Interviewer: What is the target, and what are the two sequences?

Designer: The target is a bacterial protein of the ribonuclease HI family, and the binder is a 79-residue minibinder.

Target: MSDKFIVYSDGGSRNNPGPAAAAAIVEGVAYGQYLGVATNNEAEYQGVILALKKLKQVLGARRAKESLVEARMDSQLIARQLSGIYRIEEPGLKPLFVDAWNLSHFDFKKVEFVYVPRAENKRADAEVNRILDAESK

Starting binder: MIILDTENLSPEDREILLELAKKYEDQIKKFIRVLGYDEDDVVTITLERDDDGFYLTVNFFEEEDEDEEPFVAIRKVRR

Structure prediction before any mutation:
Amino acid sequence: MSDKFIVYSDGGSRNNPGPAAAAAIVEGVAYGQYLGVATNNEAEYQGVILALKKLKQVLGARRAKESLVEARMDSQLIARQLSGIYRIEEPGLKPLFVDAWNLSHFDFKKVEFVYVPRAENKRADAEVNRILDAESK
Amino acid sequence: MIILDTENLSPEDREILLELAKKYEDQIKKFIRVLGYDEDDVVTITLERDDDGFYLTVNFFEEEDEDEEPFVAIRKVRR
């Protein structure tokens, strides 16, 4: 029987493009990363990448390969691109898509990318804002 | 157009490439489509192996365009 893990991710920038941050909630722990200048969508992808990398780190490679993951985010665009439903129109997202896609298919048994409303993603959103607030001061 | 690169593969590895390409056909097609390539673009798939198993490398280039970078798209680990 495969264990199932839920992760949350978020990303955003001020001025789009502008100062940007990514965040992930993995097993109750918040992780964040300042990205420098990026777009909202680039930051969202970086959040997904951060979430999957941290989950792999928490589980270890062997356990991760046997695990099911539900990756939750408040961007329907990113969730649908990673699910193979939408094309990527922004060339700058292609390398980030490749990184997220490879993590999801190589390091875990299965990753499902799921849209959730912003109200259900508040911890990740708060971490993004914490990082951006700290950087602007 | 998807081309399976069997050059320099042993007969055993050729069969593995064919099996993996067939098994992951839908994932490969989704990956190619999301990245903006279509059925008229040339895509070459190569088989590679490492200590954890086999994986497929998807290469996006035309014969006269050497600037395109290959991407690792799908990795199957069985052993």

All the structures and outcomes here come from a structure prediction model, and no experiment has checked them.

Interviewer: The first variant carries two mutations, Q27K on helix 1 and R75M on strand 4. How does it compare with the start?

Designer: It is a far better predicted binder, so K27 and M75 both enter the parent sequence. Q27 only grazes the target's W101 and H105, whereas K27 hydrogen-bonds to H105 and rests against it. R75 lies along the target's F106, and M75 trades that for light contact with W101 and N102. The binder also shifts on the surface, and the backbone at binder residues I74 and K76 now hydrogen-bonds to the target's N102. A lysine can plausibly serve H105 well, but the mutations come together, so neither can claim the gain.

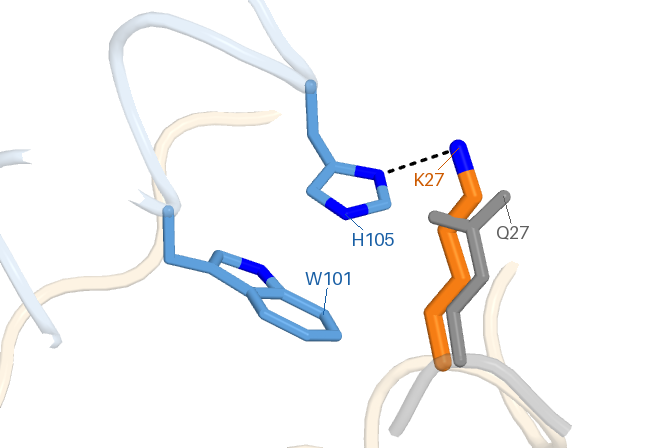
Q27K in close-up, with the old side chain in gray, the new one in orange and the target's W101 and H105 in blue. The close-ups each come from a single predicted structure, whose polar contacts are dashed; the description keeps to bonds found in a majority of the models.

Interviewer: Next come L35S, on helix 1, and I74H, on strand 4.

Designer: Predicted binding is much weaker, and the parent sequence stays as it was. L35 lies against the target's K94, F97 and V98, and its backbone hydrogen-bonds to K94. S35 keeps only the backbone bond. H74 keeps the backbone bond to N102 that I74 makes. The likely reason is that serine is too small and polar to cover a greasy patch, though the variant doesn't separate the two mutations.

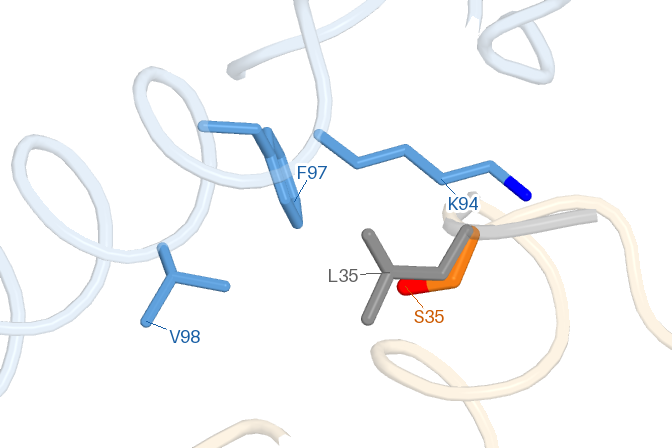
L35S in close-up, with the target's K94, F97 and V98.

Interviewer: The same leucine changes again in L35Y, this time with R78A in the loop after strand 4.

Designer: This variant is far less likely to bind, by the model, and it isn't carried forward. In the parent sequence, the side chain of R78 reaches the target's K65 and F106 and hydrogen-bonds to the backbone of F106 and F108. With both mutations in place, the model no longer settles on a reliable placement for the binder, so there are no new contacts to interpret. Either change could be responsible.

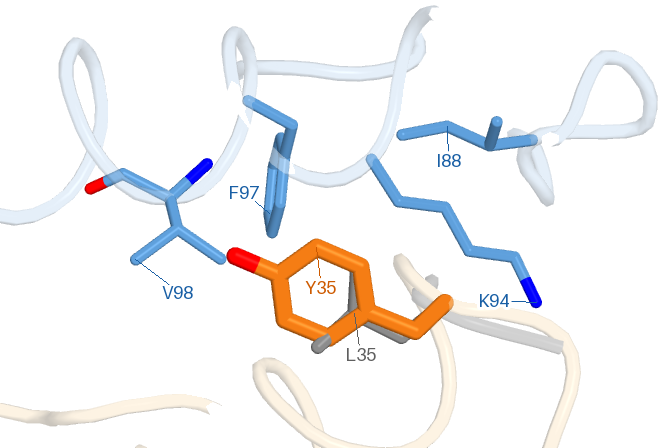
L35Y laid onto the earlier design's pose, near the target's I88, K94, F97 and V98.

Interviewer: What about three helix 1 mutations at once: K27F, F31L and L35F?

Designer: The calculation strongly disfavors them, and the parent sequence is unchanged. F27 gives up the hydrogen bond to the target's H105 and touches W101 instead. F31 spans F97, V98 and W101, but L31 reaches only F97. F35 keeps all of leucine's contacts and adds I88. So extra contact at position 35 doesn't rescue the variant, and the damage can't be assigned to any one of the three.

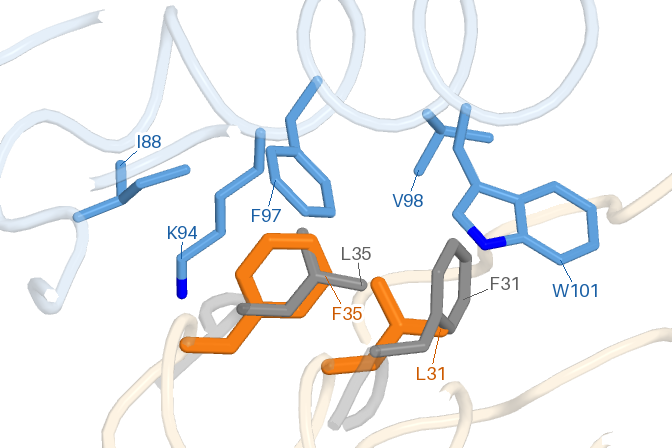
L35F and F31L in close-up, with the target's I88, K94, F97, V98 and W101.

Interviewer: Now a single mutation on strand 4, I74P.

Designer: It is expected to enhance affinity, and P74 joins the parent sequence. The backbone hydrogen bond to the target's N102 survives the change, and the binder's D52, in a loop, now touches F106. Proline is the most rigid residue, which might help hold this edge in shape, but the contacts alone don't account for the gain.

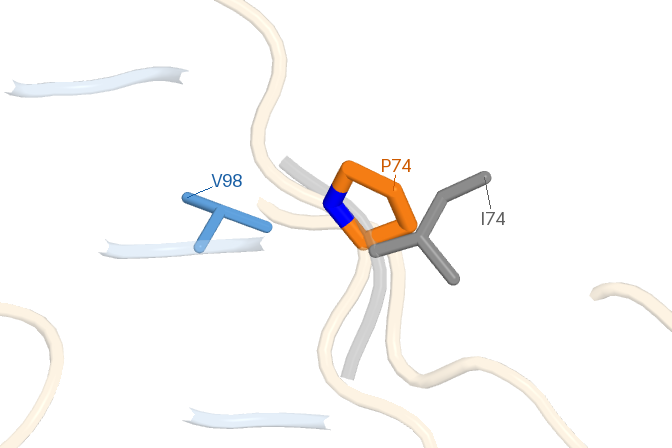
I74P in close-up, with the target's V98.

Interviewer: Two residues along the same strand is K76. What does K76I do?

Designer: It is a poorer predicted binder, so K76 stays. Lysine and isoleucine look alike here: each touches the target's N102 and F106, and each keeps the backbone bond to N102. Elsewhere, D52 lets go of F106, while A73 and P74 gain contact with V98. What isoleucine clearly lacks is the positive charge, which may be what counts.

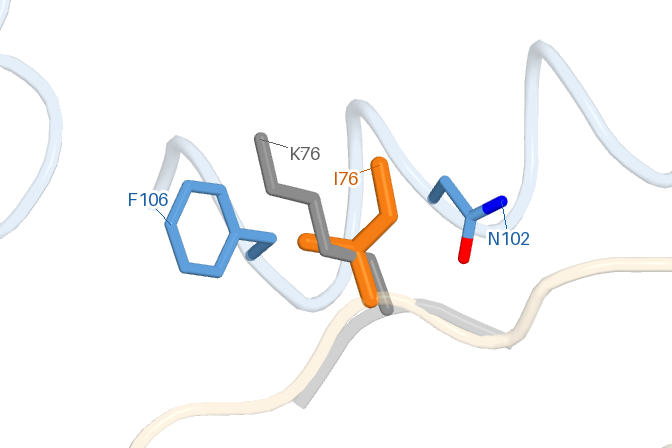
K76I in close-up, with the target's N102 and F106.

Interviewer: Back to helix 1, with K30Q.

Designer: Predicted binding is about the same, and the parent sequence keeps K30. Both side chains rest against the target's G84 and W101. The only listed loss is the contact between D52 and F106. Lysine's charge therefore seems to matter little at position 30.

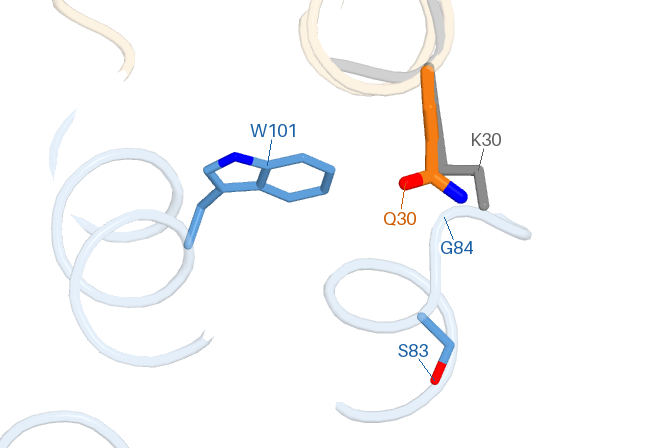
K30Q in close-up, with the target's S83, G84 and W101.

Interviewer: The next variant puts valine there: K30V, along with D38R in a loop and V42D on strand 2.

Designer: This one is favored by the calculation, and all three mutations carry forward. V30 drops the contact with the target's G84 but still lies against W101, a fair match of greasy with aromatic. D38 has no steady contact with the target, while R38 comes lightly near R87. Position 42 touches nothing on the target before or after. The three aren't tested apart, so the gain belongs to the set.

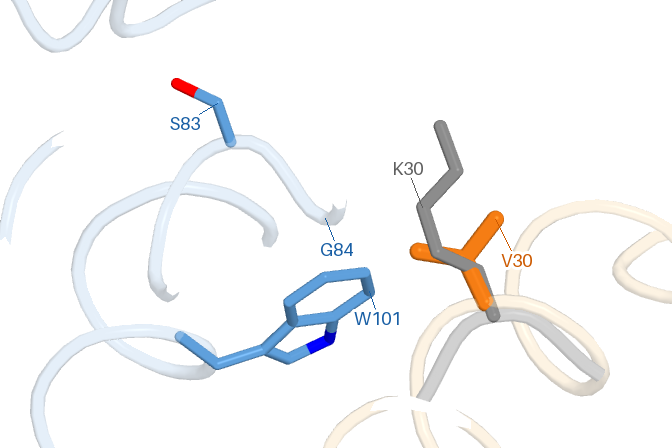
K30V in close-up, with the target's S83, G84 and W101.

Interviewer: F31L appeared earlier in a group. How does it do by itself?

Designer: It is expected to reduce affinity by a large margin, and F31 stays. The phenylalanine covers the target's F97, V98 and W101, while the leucine holds only W101. Contacts also disappear further off, including that of K27 with H105. Leucine is greasy too, so the likely shortfall is the size and flat aromatic face of phenylalanine.

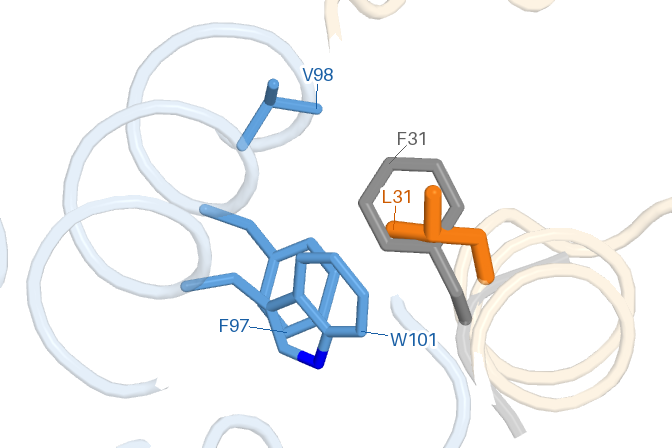
F31L in close-up, with the target's F97, V98 and W101.

Interviewer: And L35W, also alone?

Designer: Predicted binding is much weaker, and L35 remains. W35 still touches the target's K94, F97 and V98, but the backbone hydrogen bond to K94 is gone and the neighboring F31 loses V98. Tryptophan is probably too bulky for this spot.

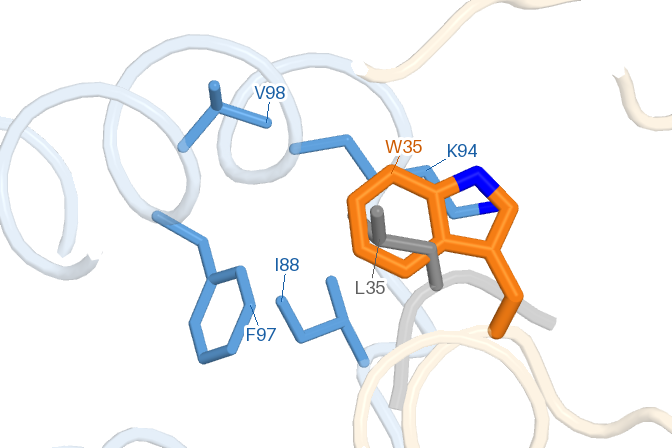
L35W in close-up, with the target's I88, K94, F97 and V98.

Interviewer: K76 comes up again, now as K76D.

Designer: The model makes it a far poorer binder, and the parent sequence stands. D76 keeps the backbone bond to the target's N102 but loses F106. K27 also loses its contact with H105, and V30 its contact with W101. Aspartate reverses the charge, while isoleucine only removes it, so the two results together suggest that a positive charge suits this position.

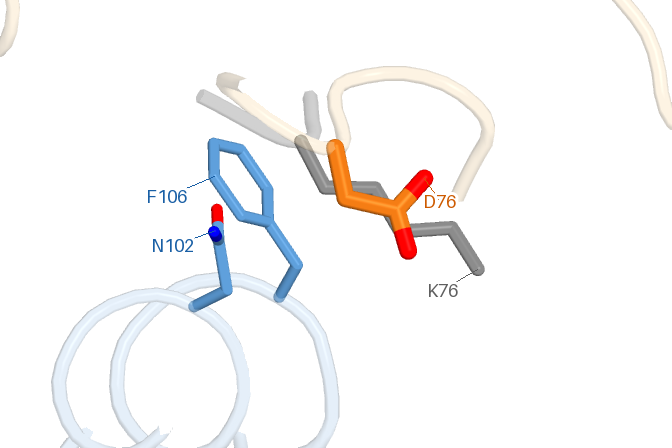
K76D in close-up, with the target's N102 and F106.

Interviewer: A73G is a small change on strand 4.

Designer: It is disfavored by the calculation, so A73 stays. Alanine and glycine both make only slight contact with the target's V98, so the interface doesn't explain the drop. Glycine is more flexible, and a looser strand is one possible cause.

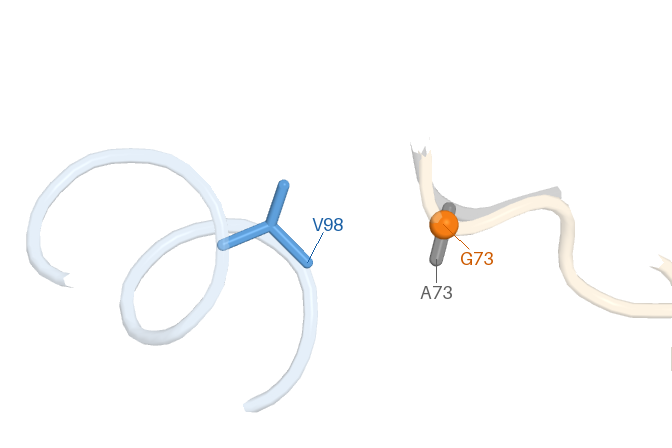
A73G in close-up, with the target's V98.

Interviewer: Then there's a pair on helix 1, V30Y with R33D.

Designer: The pair is far less likely to bind, by the model, and neither mutation is kept. That is surprising from the contacts. Y30 hydrogen-bonds to the backbone of the target's L82 and G84 and touches S83, G84 and W101, and D33 forms a salt bridge with R87. Against that, the side-chain bond from R33 to the backbone of G84 goes, as does the backbone bond to R87, and K27 loses H105. The new contacts evidently don't make up for something, but the pair can't show which change hurts.

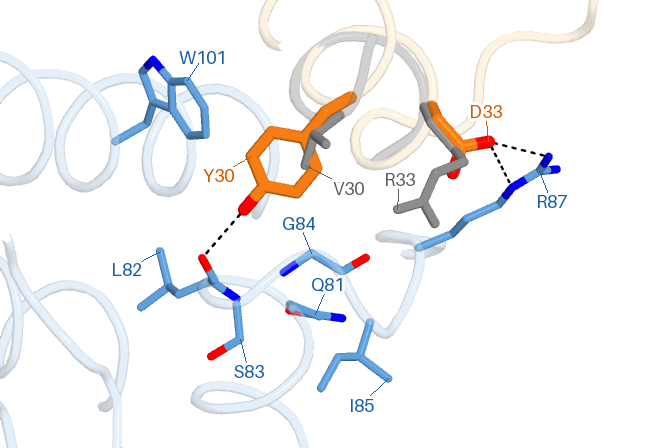
V30Y and R33D in close-up, with the target's Q81, L82, S83, G84, I85, R87 and W101.

Interviewer: Another pair follows: F31P and R33Y.

Designer: Predicted binding is much weaker, and the parent sequence holds. The model again finds no reliable placement, so the old contacts of F31 and R33 can't be assumed to survive. Proline tends to disrupt a helix, which is a likely contributor, though R33Y isn't tested separately.

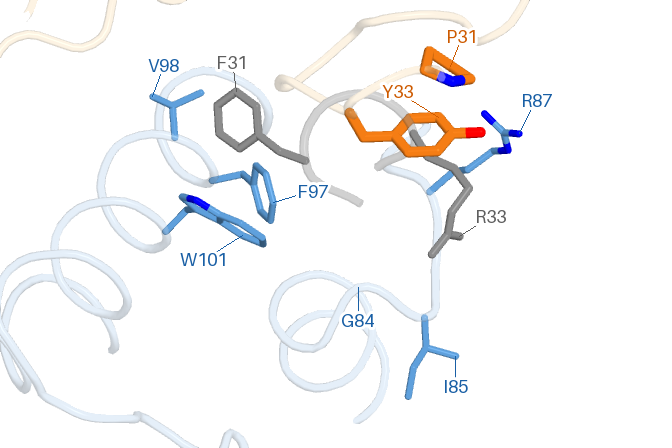
F31P and R33Y laid onto the earlier design's pose, near the target's G84, I85, R87, F97, V98 and W101.

Interviewer: What does R78K do in the loop?

Designer: Almost nothing to predicted binding, and R78 stays. That is despite a visible change: R78 touches the target's K65 and F106 and hydrogen-bonds to the backbone of F106, while K78 loses all of this and sits near the like charge of K65. Those contacts may contribute little, or something unseen may offset their loss.

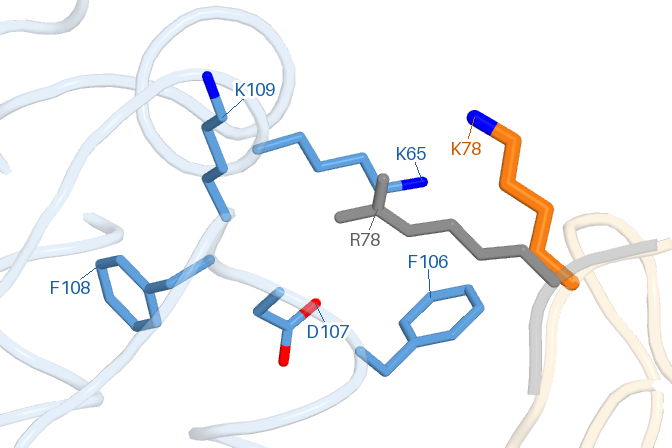
R78K in close-up, with the target's K65, F106, D107, F108 and K109.

Interviewer: And trimming the leucine, with L35A?

Designer: It is a poorer predicted binder, so L35 is retained. A35 keeps the backbone bond to the target's K94 but touches only F97, missing K94's side chain and V98. Alanine is greasy but probably too small to fill the space.

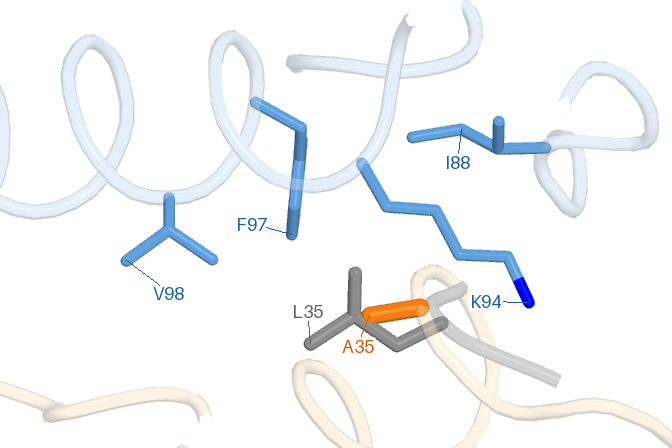
L35A in close-up, with the target's I88, K94, F97 and V98.

Interviewer: R33E reverses a charge on helix 1. What happens?

Designer: Predicted binding barely moves, and R33 stays in the parent sequence. E33 loses the side-chain bond to the backbone of the target's G84 but keeps its own backbone bond to R87. A negative charge near that arginine may make up for the loss.

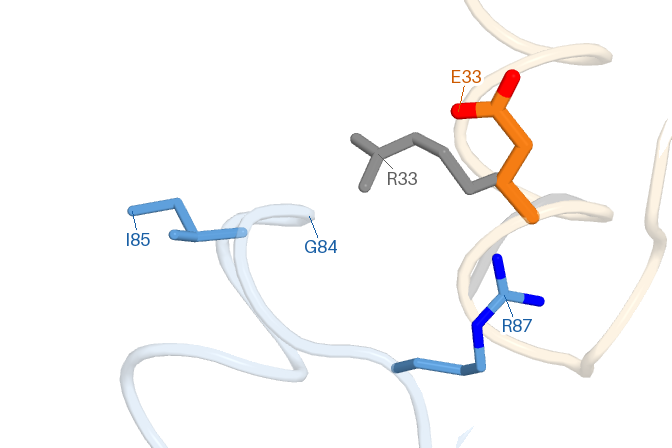
R33E in close-up, with the target's G84, I85 and R87.

Interviewer: Which sequence is the best overall?

Designer: The one carrying Q27K, K30V, D38R, V42D, I74P and R75M. It is a far better predicted binder than the start.

Best design: MIILDTENLSPEDREILLELAKKYEDKIKVFIRVLGYREDDDVTITLERDDDGFYLTVNFFEEEDEDEEPFVAPMKVRR

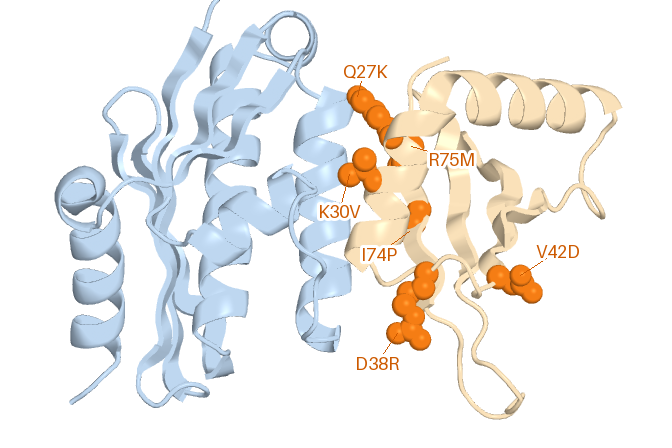
The whole complex, with the target in pale blue, the binder in pale orange and the side chains that differ from the start as orange spheres.

Interviewer: So what does this target want from a binder?

Designer: The predictions favor a greasy helix face set against the target's F97, V98 and W101. At position 31 that means phenylalanine, since leucine alone costs a great deal. Position 35 wants leucine: alanine is too small, tryptophan does badly, and serine, tyrosine and phenylalanine all sit in losing combinations.

Around that core, K27 suits H105, and V30 suits W101, though both arrived alongside other mutations. On strand 4, keep lysine at 76 and avoid aspartate above all. Proline is favored at 74, and alanine beats glycine at 73.

Positions 33 and 78 look more forgiving: R33E and R78K each change little. Their other replacements fail only in company, so those remain open questions. The broader caution is that added contacts don't guarantee stronger predicted binding, as V30Y with R33D shows.